Nanobody variants against a DUF3572 domain-containing protein

The target is a DUF3572 domain-containing protein from an unclassified Hyphomicrobium.

Target sequence: MCALKADRPKGLTREAAETIAIQAIGFLAEDPNRIGRFMALTGLEPDTLFAGAETAPVQVAVLDYLLSDESLLMVFSGHAALDPPAISAARALLDGAGHGGHD

Starting nanobody, numbered sequentially along the chain: QVQLVESGGGLAQAGGSLRLSCAASGRTSSYNIDAWFRQPPGKEREFVAAGSWSMVFTYYADSVKGRFTISRDNAKNTVYLQMNSLKPEDTAVYYCAALAIDPGGGGRVRYYWGQGTQVTVSS

The two are predicted to dock like this:
């Protein structure tokens, strides 16, 4: 799928990618159906989701979820004033090929 | 810089109630998550409750569901944890936390933590 390509906007930093991820968490949390489905599909319990929200695994999981649902992705993109390629790039950066991740 | 200050802890009897407050400053994002964690004696810090920015949704650990309620007073930028039907197992240092973005634009997403307030529930 095109949204999963590793291309990223010029100037995307790790900090900007984390910002997109926290916006995504907050976006899901404002709707019980959205966050409920996310937790059911990923198997994350509320304690794991919220205790791990600042970690790359949770952040990647949230962005993967949005990227897998085009309709939801477009709603989030509109809310956050972001293009879907920026979201895909954020996910790729946070998953990082080894060196940009959490310690 | 996000700063959080807890208050309202203290000693309670089993079955009693306490209301914790968390005054916040320095927030710049409308997608923040507010949360309460606790650290029981000799145990790791554990999740208690979280609420979305609007508090339309709240999420609770199973151990406190139905007894604790998280809420927010937007005018005071203060988050509350109403703790009812307290049990000795609720004894812990309670921390408020905000998942927020450093307003400097180069900071990392992280929980910002208060210093904690002790809650002790005697039988």
């Amino acid at each position: 799928m095109c949204a999963l390509k590793a291309d990223r906007p010029k100037g995307l930093t790790r900090e900007a990618a984390e910002t997109i991820a926290i916006q995504a968490i907050g976006f899901l949390a404002e709707d019980p159906n959205r966050i409920g489905r996310f937790m059911a599909l990923t198997g994350l319990e509320p304690d794991t989701l919220f205790a791990g929200a600042e970690t790359a695994p949770v952040q990647v999981a949230v962005l993967d979820y949005l990227l897998s649902d085009e309709s939801l992705l477009m709603v989030f993109s509109g809310h956050a004033a972001l293009d879907p390629p920026a979201i895909s790039a954020a996910r790729a950066l946070l998953d990082g090929a080894g060196h940009g991740g959490h310690d | 810089q996000v700063q959080l200050v807890e208050s309202g802890g203290g000693l309670a009897q089993a079955g009693g109630s306490l209301r914790l407050s968390c005054a916040a400053s320095g927030r710049t994002s409308s997608y923040n998550i507010d949360a309460w964690f606790r650290q029981p004696p000799g145990k790791e810090r554990e999740f208690v409750a979280a609420g979305s920015w609007s508090m339309v949704f709240t999420y609770y650990a199973d151990s406190v569901k139905g007894r604790f309620t998280i809420s927010r007073d937007n005018a005071k930028n203060t988050v509350y944890l109403q703790m009812n039907s307290l049990k000795p197992e609720d004894t812990a240092v309670y921390y408020c936390a905000a998942l927020a973005i450093d307003p400097g634009g180069g900071g990392r997403v992280r929980y910002y933590w208060g210093q904690g307030t002790q809650v002790t529930v005697s039988s």

Nothing here has been tested at the bench: all structures and effects on binding are computed predictions.

1. Problem: What is W53R likely to do to binding? Solution: Likely nothing much. Binder Trp53, in CDR2, hydrogen-bonds to target Glu30 through its backbone, and Arg53 does the same. The new positive charge forms no salt bridge with the glutamate, so exchanging one large side chain for another seems to matter little. The starting design remains the baseline.

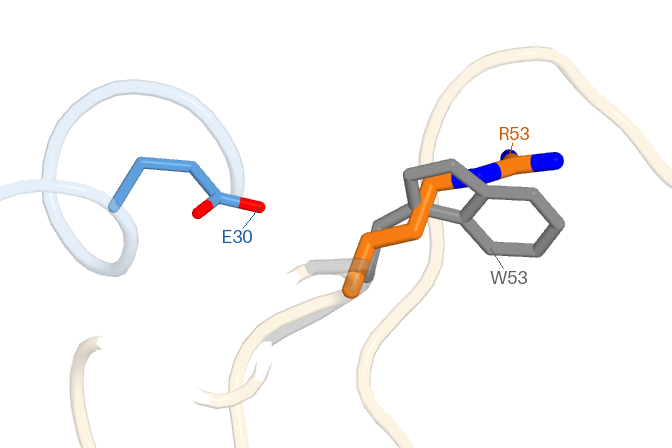
W53R beside target Glu30, with the old side chain in gray, the new one in orange and the target in blue. In every panel, a dashed line is a polar contact in that particular model; the text goes by what most predictions agree on, which may be fewer bonds.

2. Problem: Explain what I33T+W53G does to the binding of the nanobody. Solution: It is predicted to enhance binding. In CDR1, binder Ile33 rests against target Phe50, whereas the smaller, polar Thr33 has no lasting contact. Gly53 keeps the backbone hydrogen bond to target Glu30, and binder Arg108 gains a salt bridge with target Glu15. The loops may have settled differently, though this variant cannot show which mutation helps. Both enter the baseline.

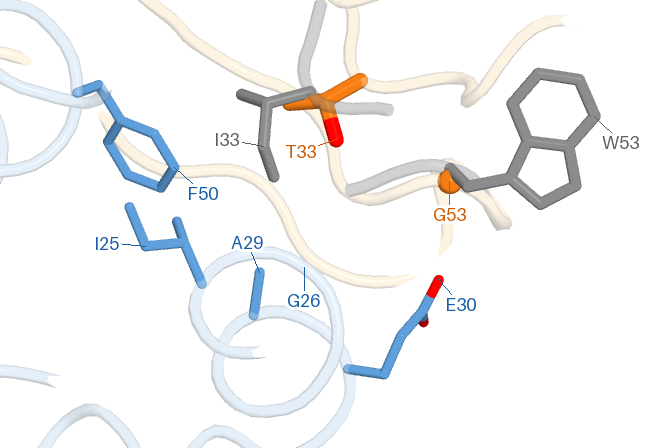
I33T+W53G with target Ile25, Gly26, Ala29, Glu30 and Phe50.

3. Problem: What happens to binding in the Y59I+Y111R variant? Solution: It likely drops sharply, and no reliable complex is predicted. In the baseline, binder Tyr59 (CDR2) hydrogen-bonds to the backbone of target Ala29 and lies against Ala29, Ile35 and Phe50. Binder Tyr111 (CDR3) bonds to the backbone of target Phe50 and contacts Glu54. Neither replacement reproduces a ring tipped with a hydroxyl, so either could be responsible. The baseline stands.

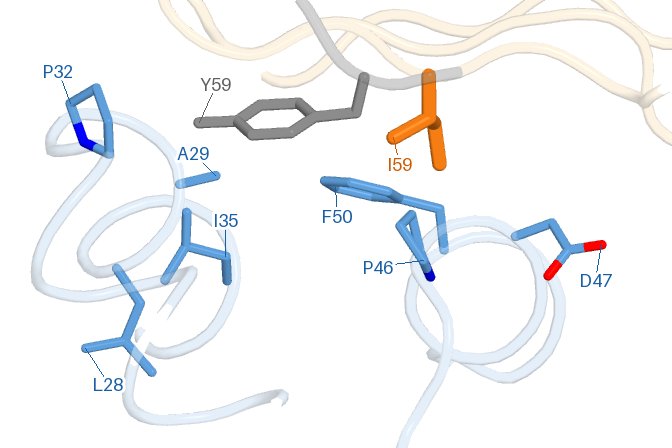
Y59I with target Ala29, Pro32, Ile35, Phe50 and their neighbors.

4. Problem: What is S54H+R108Y likely to do to binding? Solution: Likely diminish it greatly, leaving the binding position uncertain. Binder Ser54 (CDR2) hydrogen-bonds to target Glu30 through both backbone and side chain, an arrangement that bulkier histidine may not fit. In CDR3, tyrosine removes the charge that pairs binder Arg108 with target Glu15. The two effects cannot be separated, and neither mutation is kept.

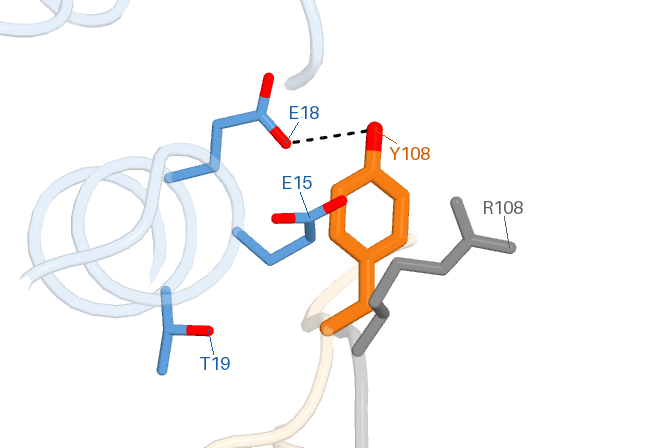
R108Y near target Glu15, Glu18 and Thr19.

5. Problem: Explain what Y31T+Y111L does to binding. Solution: It severely impairs predicted binding, and the modelled complex is unreliable. Binder Tyr31 (CDR1) lies against target Gly26, which shorter threonine may not reach. Leu111 is hydrophobic but has no hydroxyl to offer the backbone of target Phe50. Losing Tyr111 is a feature shared with variant 3, which makes it a suspect without proving the case. The baseline is unchanged.

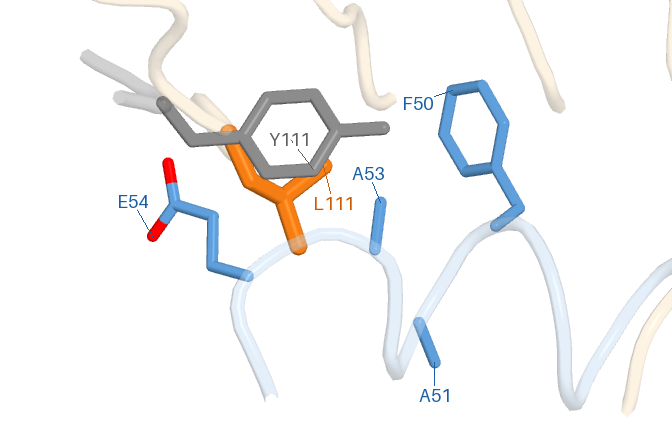
Y111L with target Phe50, Ala51, Ala53 and Glu54.

6. Problem: What happens to binding in the N32Q+V56R variant? Solution: It likely goes up. Binder Asn32 (CDR1) has no lasting target contact, while the longer Gln32 just brushes target Gln23 and Gly26. Neither Val56 nor Arg56, in CDR2, engages the target steadily, and binder Arg108 loses its salt bridge with target Glu15. These contacts do not explain the gain or assign it to either mutation. Both join the baseline.

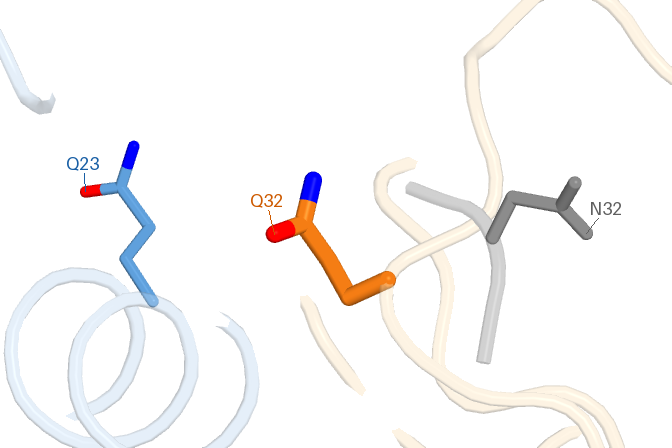
N32Q near target Gln23.

7. Problem: What is F57Y+P103L likely to do to binding? Solution: Likely diminish it greatly, with no dependable placement on the target. Binder Phe57 (CDR2) sits against target Glu30 and Pro32, where an added hydroxyl may be hard to accommodate. Binder Pro103 makes no lasting target contact, but proline restricts the backbone, so replacing it could alter the shape of CDR3. Either explanation is possible, and the pair is dropped.

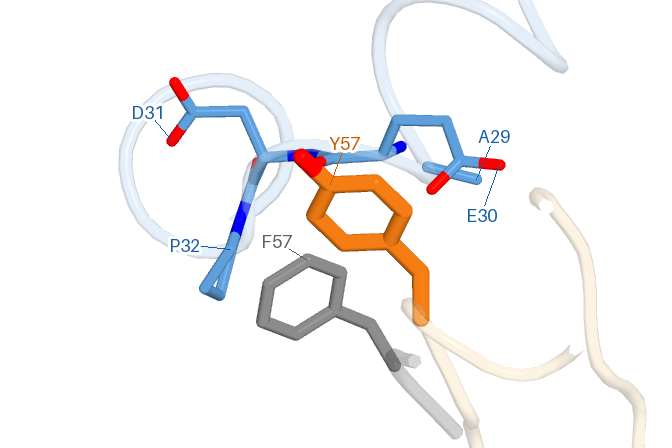
F57Y laid onto the baseline's pose, with target Ala29, Glu30, Asp31 and Pro32.

8. Problem: Explain what L99W does to binding. Solution: It is predicted to impair binding severely, and the model cannot place the nanobody with confidence. Binder Leu99, in CDR3, makes nonpolar contact with target Ile22 and Ala53. Tryptophan is also hydrophobic, but its broad, rigid rings probably do not match the space that leucine fills. Leu99 stays.

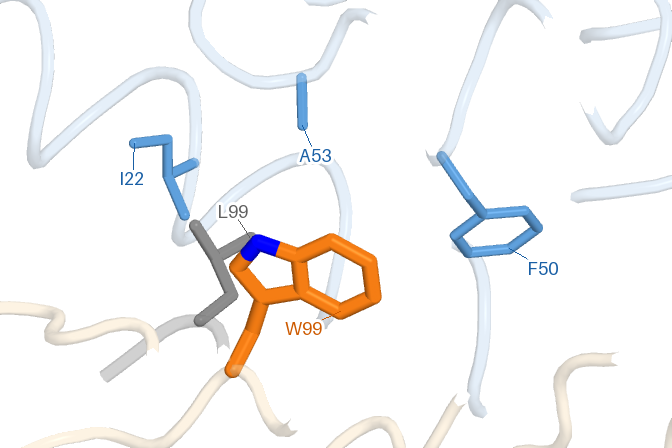
L99W with target Ile22, Phe50 and Ala53.

9. Problem: What happens to binding in the L99I variant? Solution: It likely falls steeply, again without a reliable complex. Isoleucine has the same volume as leucine but branches closer to the backbone. Together with the tryptophan result, this suggests that the contact with target Ile22 and Ala53, or the loop behind it, depends on leucine's particular shape. The baseline keeps Leu99.

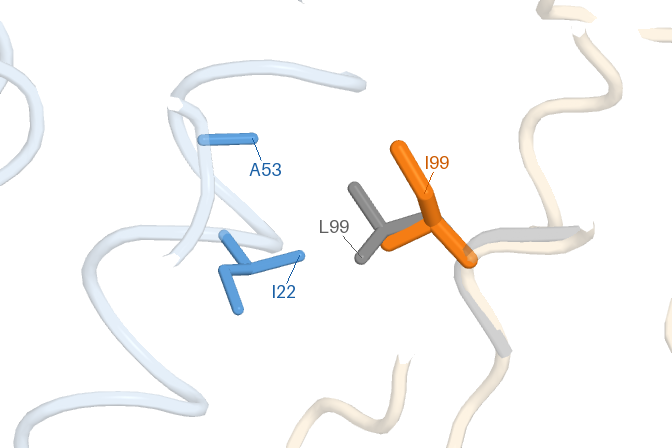
L99I laid onto the baseline's pose, with target Ile22 and Ala53.

10. Problem: What is G53W likely to do to binding? Solution: Likely diminish it greatly. Restoring the binder's original tryptophan preserves the backbone hydrogen bond to target Glu30, and binder Tyr31 even gains contacts with target Phe27 and His79, so the contacts do not account for the loss. Since arginine earlier did about as well as tryptophan, CDR2 may benefit from glycine's flexibility or lack of bulk. This single mutation shows that Gly53 matters in the present baseline, and it stays.

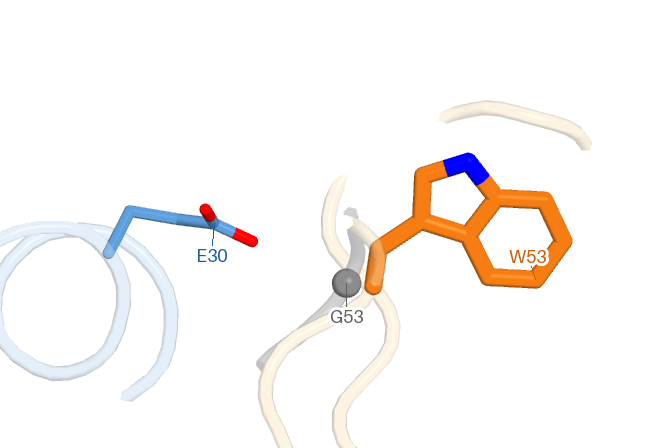
G53W beside target Glu30.

11. Problem: Explain what V109L+Y111F does to binding. Solution: It strongly impairs predicted binding, and no trustworthy arrangement emerges. In the baseline, binder Val109 (CDR3) has no lasting target contact, and leucine adds bulk there. Phe111 retains the ring that lies against target Phe50 and Glu54 but lacks the hydroxyl that bonds to the Phe50 backbone. The missing bond is a plausible cause, although Leu109 may contribute. Neither is carried forward.

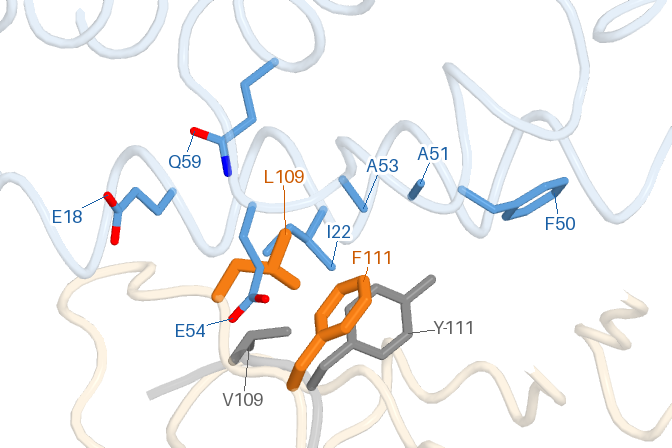
V109L+Y111F laid onto the baseline's pose, with target Glu18, Ile22, Phe50, Ala53 and Glu54.

12. Problem: What happens to binding in the V109G variant? Solution: It likely rises substantially. Where binder Val109 makes no steady contact, Gly109 forms a backbone hydrogen bond to target Thr19, and neighboring binder Arg108 comes to rest against target Glu15. Removing the side chain probably lets CDR3 bend and bring its backbone closer to this target helix. V109G enters the baseline.

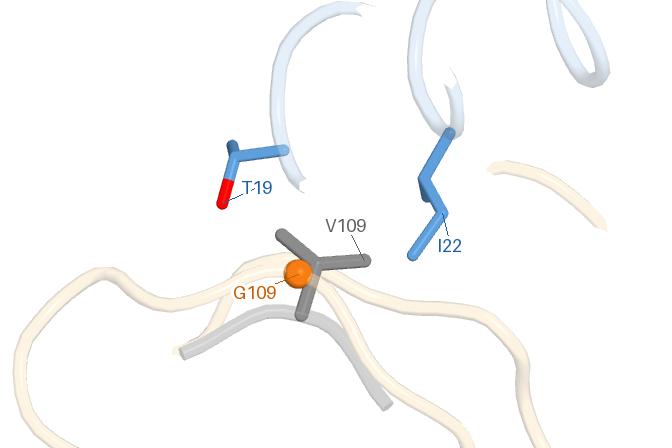
V109G with target Thr19 and Ile22.

13. Problem: What is Y111V likely to do to binding? Solution: Likely diminish it greatly. Like tyrosine, binder Val111 touches target Ala53 and Glu54 and bonds to Glu54 through its backbone, but the hydrogen bond to the target Phe50 backbone disappears. Binder Gln32 also loses contact with target Ile22. New contacts, from binder Thr33 and Phe37 to target Phe50 and from binder Leu99 to target Ile25, apparently cannot compensate. Tyr111 is retained.

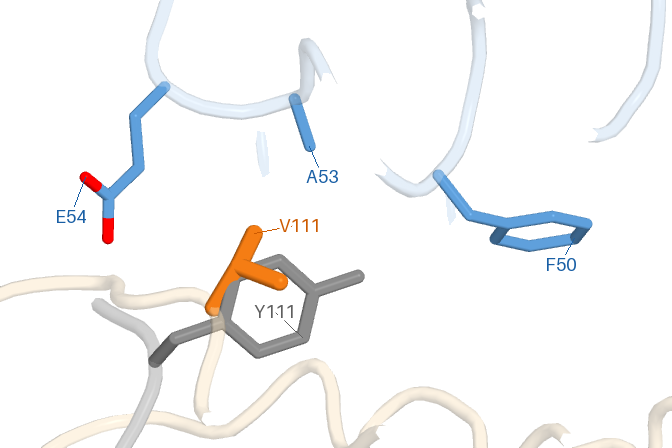
Y111V with target Phe50, Ala53 and Glu54.

14. Problem: Explain what Y111F does to binding. Solution: It is predicted to impair binding severely. Binder Phe111 lies against target Phe50, Ala53 and Glu54 and keeps its backbone bond to Glu54. The hydrogen bond to the Phe50 backbone is gone, however, and binder Gln32 again leaves target Ile22. Because only the hydroxyl is removed, its bond is probably what every replacement at position 111 is missing. The baseline stands.

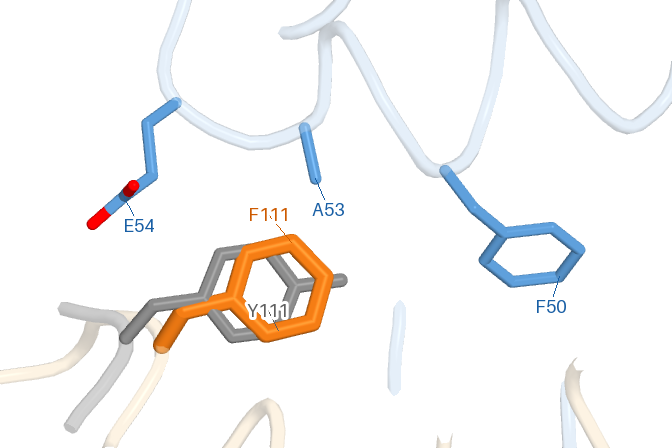
Y111F with target Phe50, Ala53 and Glu54.

15. Problem: What happens to binding in the F57L+G109D variant? Solution: It likely goes down sharply. Binder Leu57 keeps phenylalanine's contacts with target Glu30 and Pro32 and adds Asp31. Binder Asp109 loses the backbone bond to target Thr19 and brings a negative charge close to target Glu54, while binder Arg108 leaves target Glu15. Repulsion and a displaced CDR3 are plausible causes, but Leu57 cannot be cleared. Both mutations are set aside.

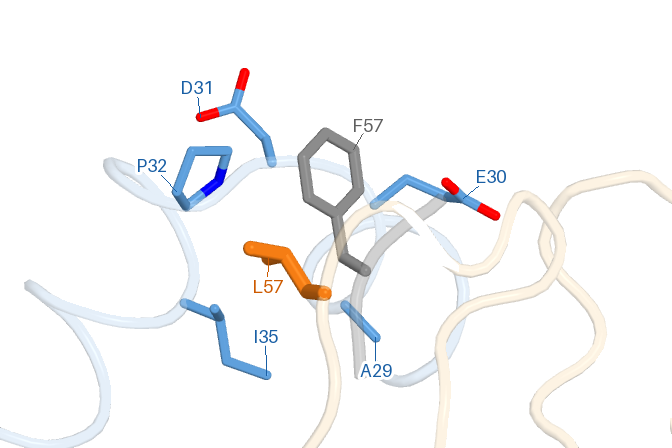
F57L with target Glu30, Asp31, Pro32 and their neighbors.

16. Problem: What is I101Q+G109N likely to do to binding? Solution: Likely diminish it. In CDR3, binder Gln101 keeps isoleucine's contacts with target Thr19 and Gln23 and adds a backbone bond to Thr19. Binder Asn109 loses its own bond to Thr19 and only grazes target Glu54. Binder Arg108 leaves target Glu15, while binder Arg110 gains hydrogen bonds to Thr19 and the Glu15 backbone. The loop seems to rearrange with only partial compensation, and neither mutation can be blamed alone. The baseline is unchanged.

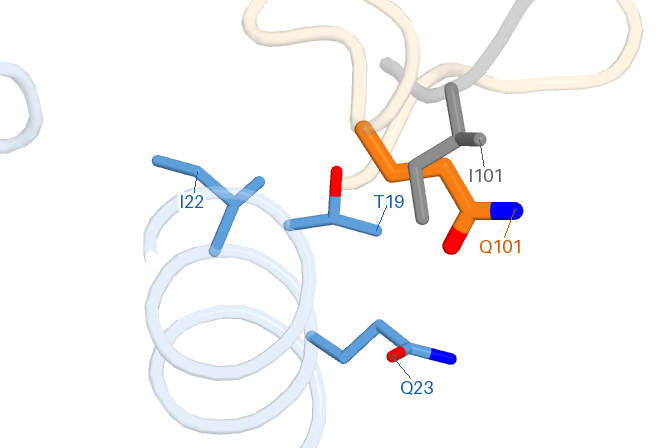
I101Q with target Thr19, Ile22 and Gln23.

17. Problem: Explain what G109S does to binding. Solution: It greatly impairs predicted binding. Binder Ser109 touches target Thr19 and Ile22 but gives up glycine's backbone hydrogen bond to Thr19. That bond is also absent with valine, aspartate and asparagine, which suggests that even a small side chain prevents the backbone from taking up the favored position. Gly109 stays.

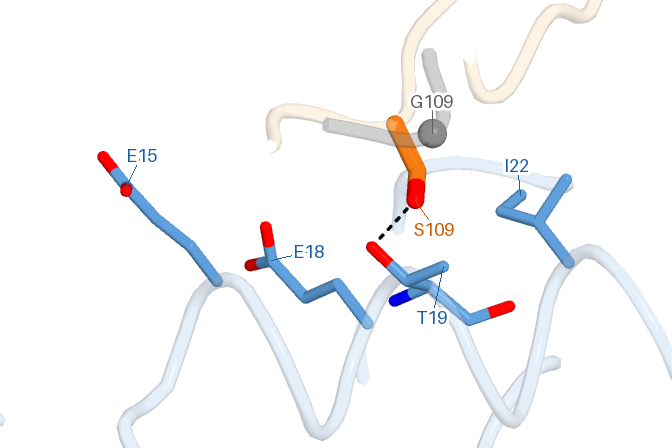
G109S with target Glu15, Glu18, Thr19 and Ile22.

18. Problem: What happens to binding in the I101K+R108Q variant? Solution: It likely drops steeply. Binder Ile101 contacts target Thr19 and Gln23, whereas charged Lys101 retains only Thr19. Binder Arg108 rests against target Glu15, but the shorter, neutral Gln108 only skims Glu15 and Thr19. Both mutations seem to loosen the hold of CDR3 on this helix, in unknown proportions. Neither is kept.

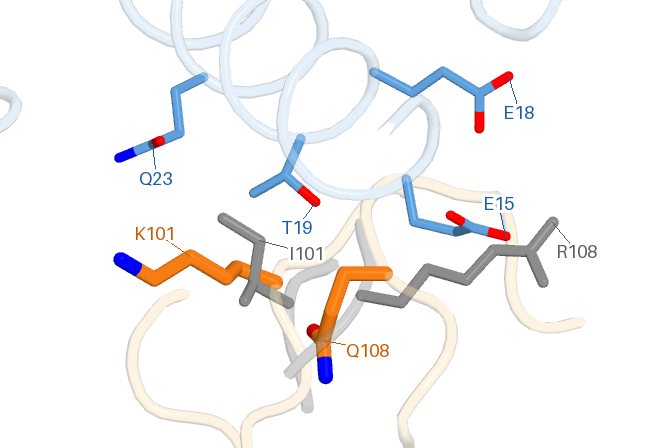
I101K+R108Q with target Glu15, Glu18, Thr19 and Gln23.

The best design overall is variant 12, which carries N32Q+I33T+W53G+V56R+V109G. Its interface is modelled with confidence, and it is predicted to bind far better than the starting nanobody.

Final sequence: QVQLVESGGGLAQAGGSLRLSCAASGRTSSYQTDAWFRQPPGKEREFVAAGSGSMRFTYYADSVKGRFTISRDNAKNTVYLQMNSLKPEDTAVYYCAALAIDPGGGGRGRYYWGQGTQVTVSS

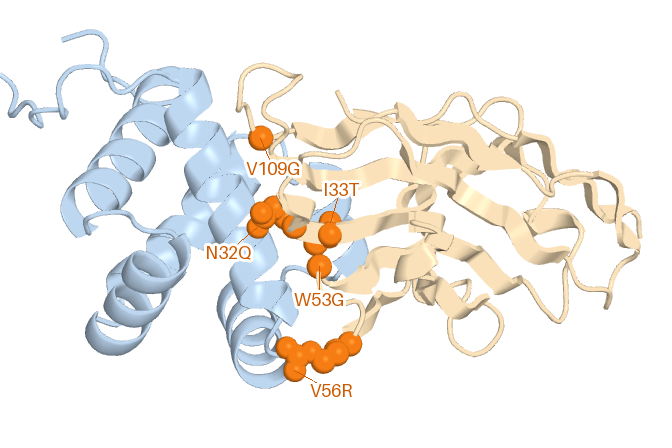
The final complex, with the target in pale blue, the binder in pale orange and the side chains that differ from the start as orange spheres.

What the predictions favor against this target is closely fitted side chains together with hydrogen bonds involving the backbone. The clearest preferences are in CDR3. Binder position 111 needs tyrosine, whose hydroxyl reaches the backbone of target Phe50. Position 99 favors leucine against target Ile22 and Ala53, and position 109 favors glycine, whose backbone bonds to target Thr19. Binder Ile101 and Arg108 extend the interface along target Glu15, Thr19 and Gln23, although they are only ever changed alongside other residues.

In CDR2, the predictions favor glycine at position 53, with the small polar side chains of Ser52 and Ser54 hydrogen-bonding to target Glu30. The aromatic binder residues Phe57 and Tyr59 cover target Pro32 and Ala29 respectively, and Tyr59 joins binder Ala50 and framework Phe47 around target Phe50. Framework Phe37 meets target Ala51. Apart from Gly53, these residues are supported by their contacts or by paired mutations rather than by individual tests.

The changes to avoid, by these predictions, are removing the Tyr111 hydroxyl, enlarging or rebranching Leu99, returning tryptophan to position 53, and adding a side chain at position 109, including an acidic one that approaches target Glu54. Extra contacts alone are a poor guide, since several variants gain them and are still predicted to bind more weakly.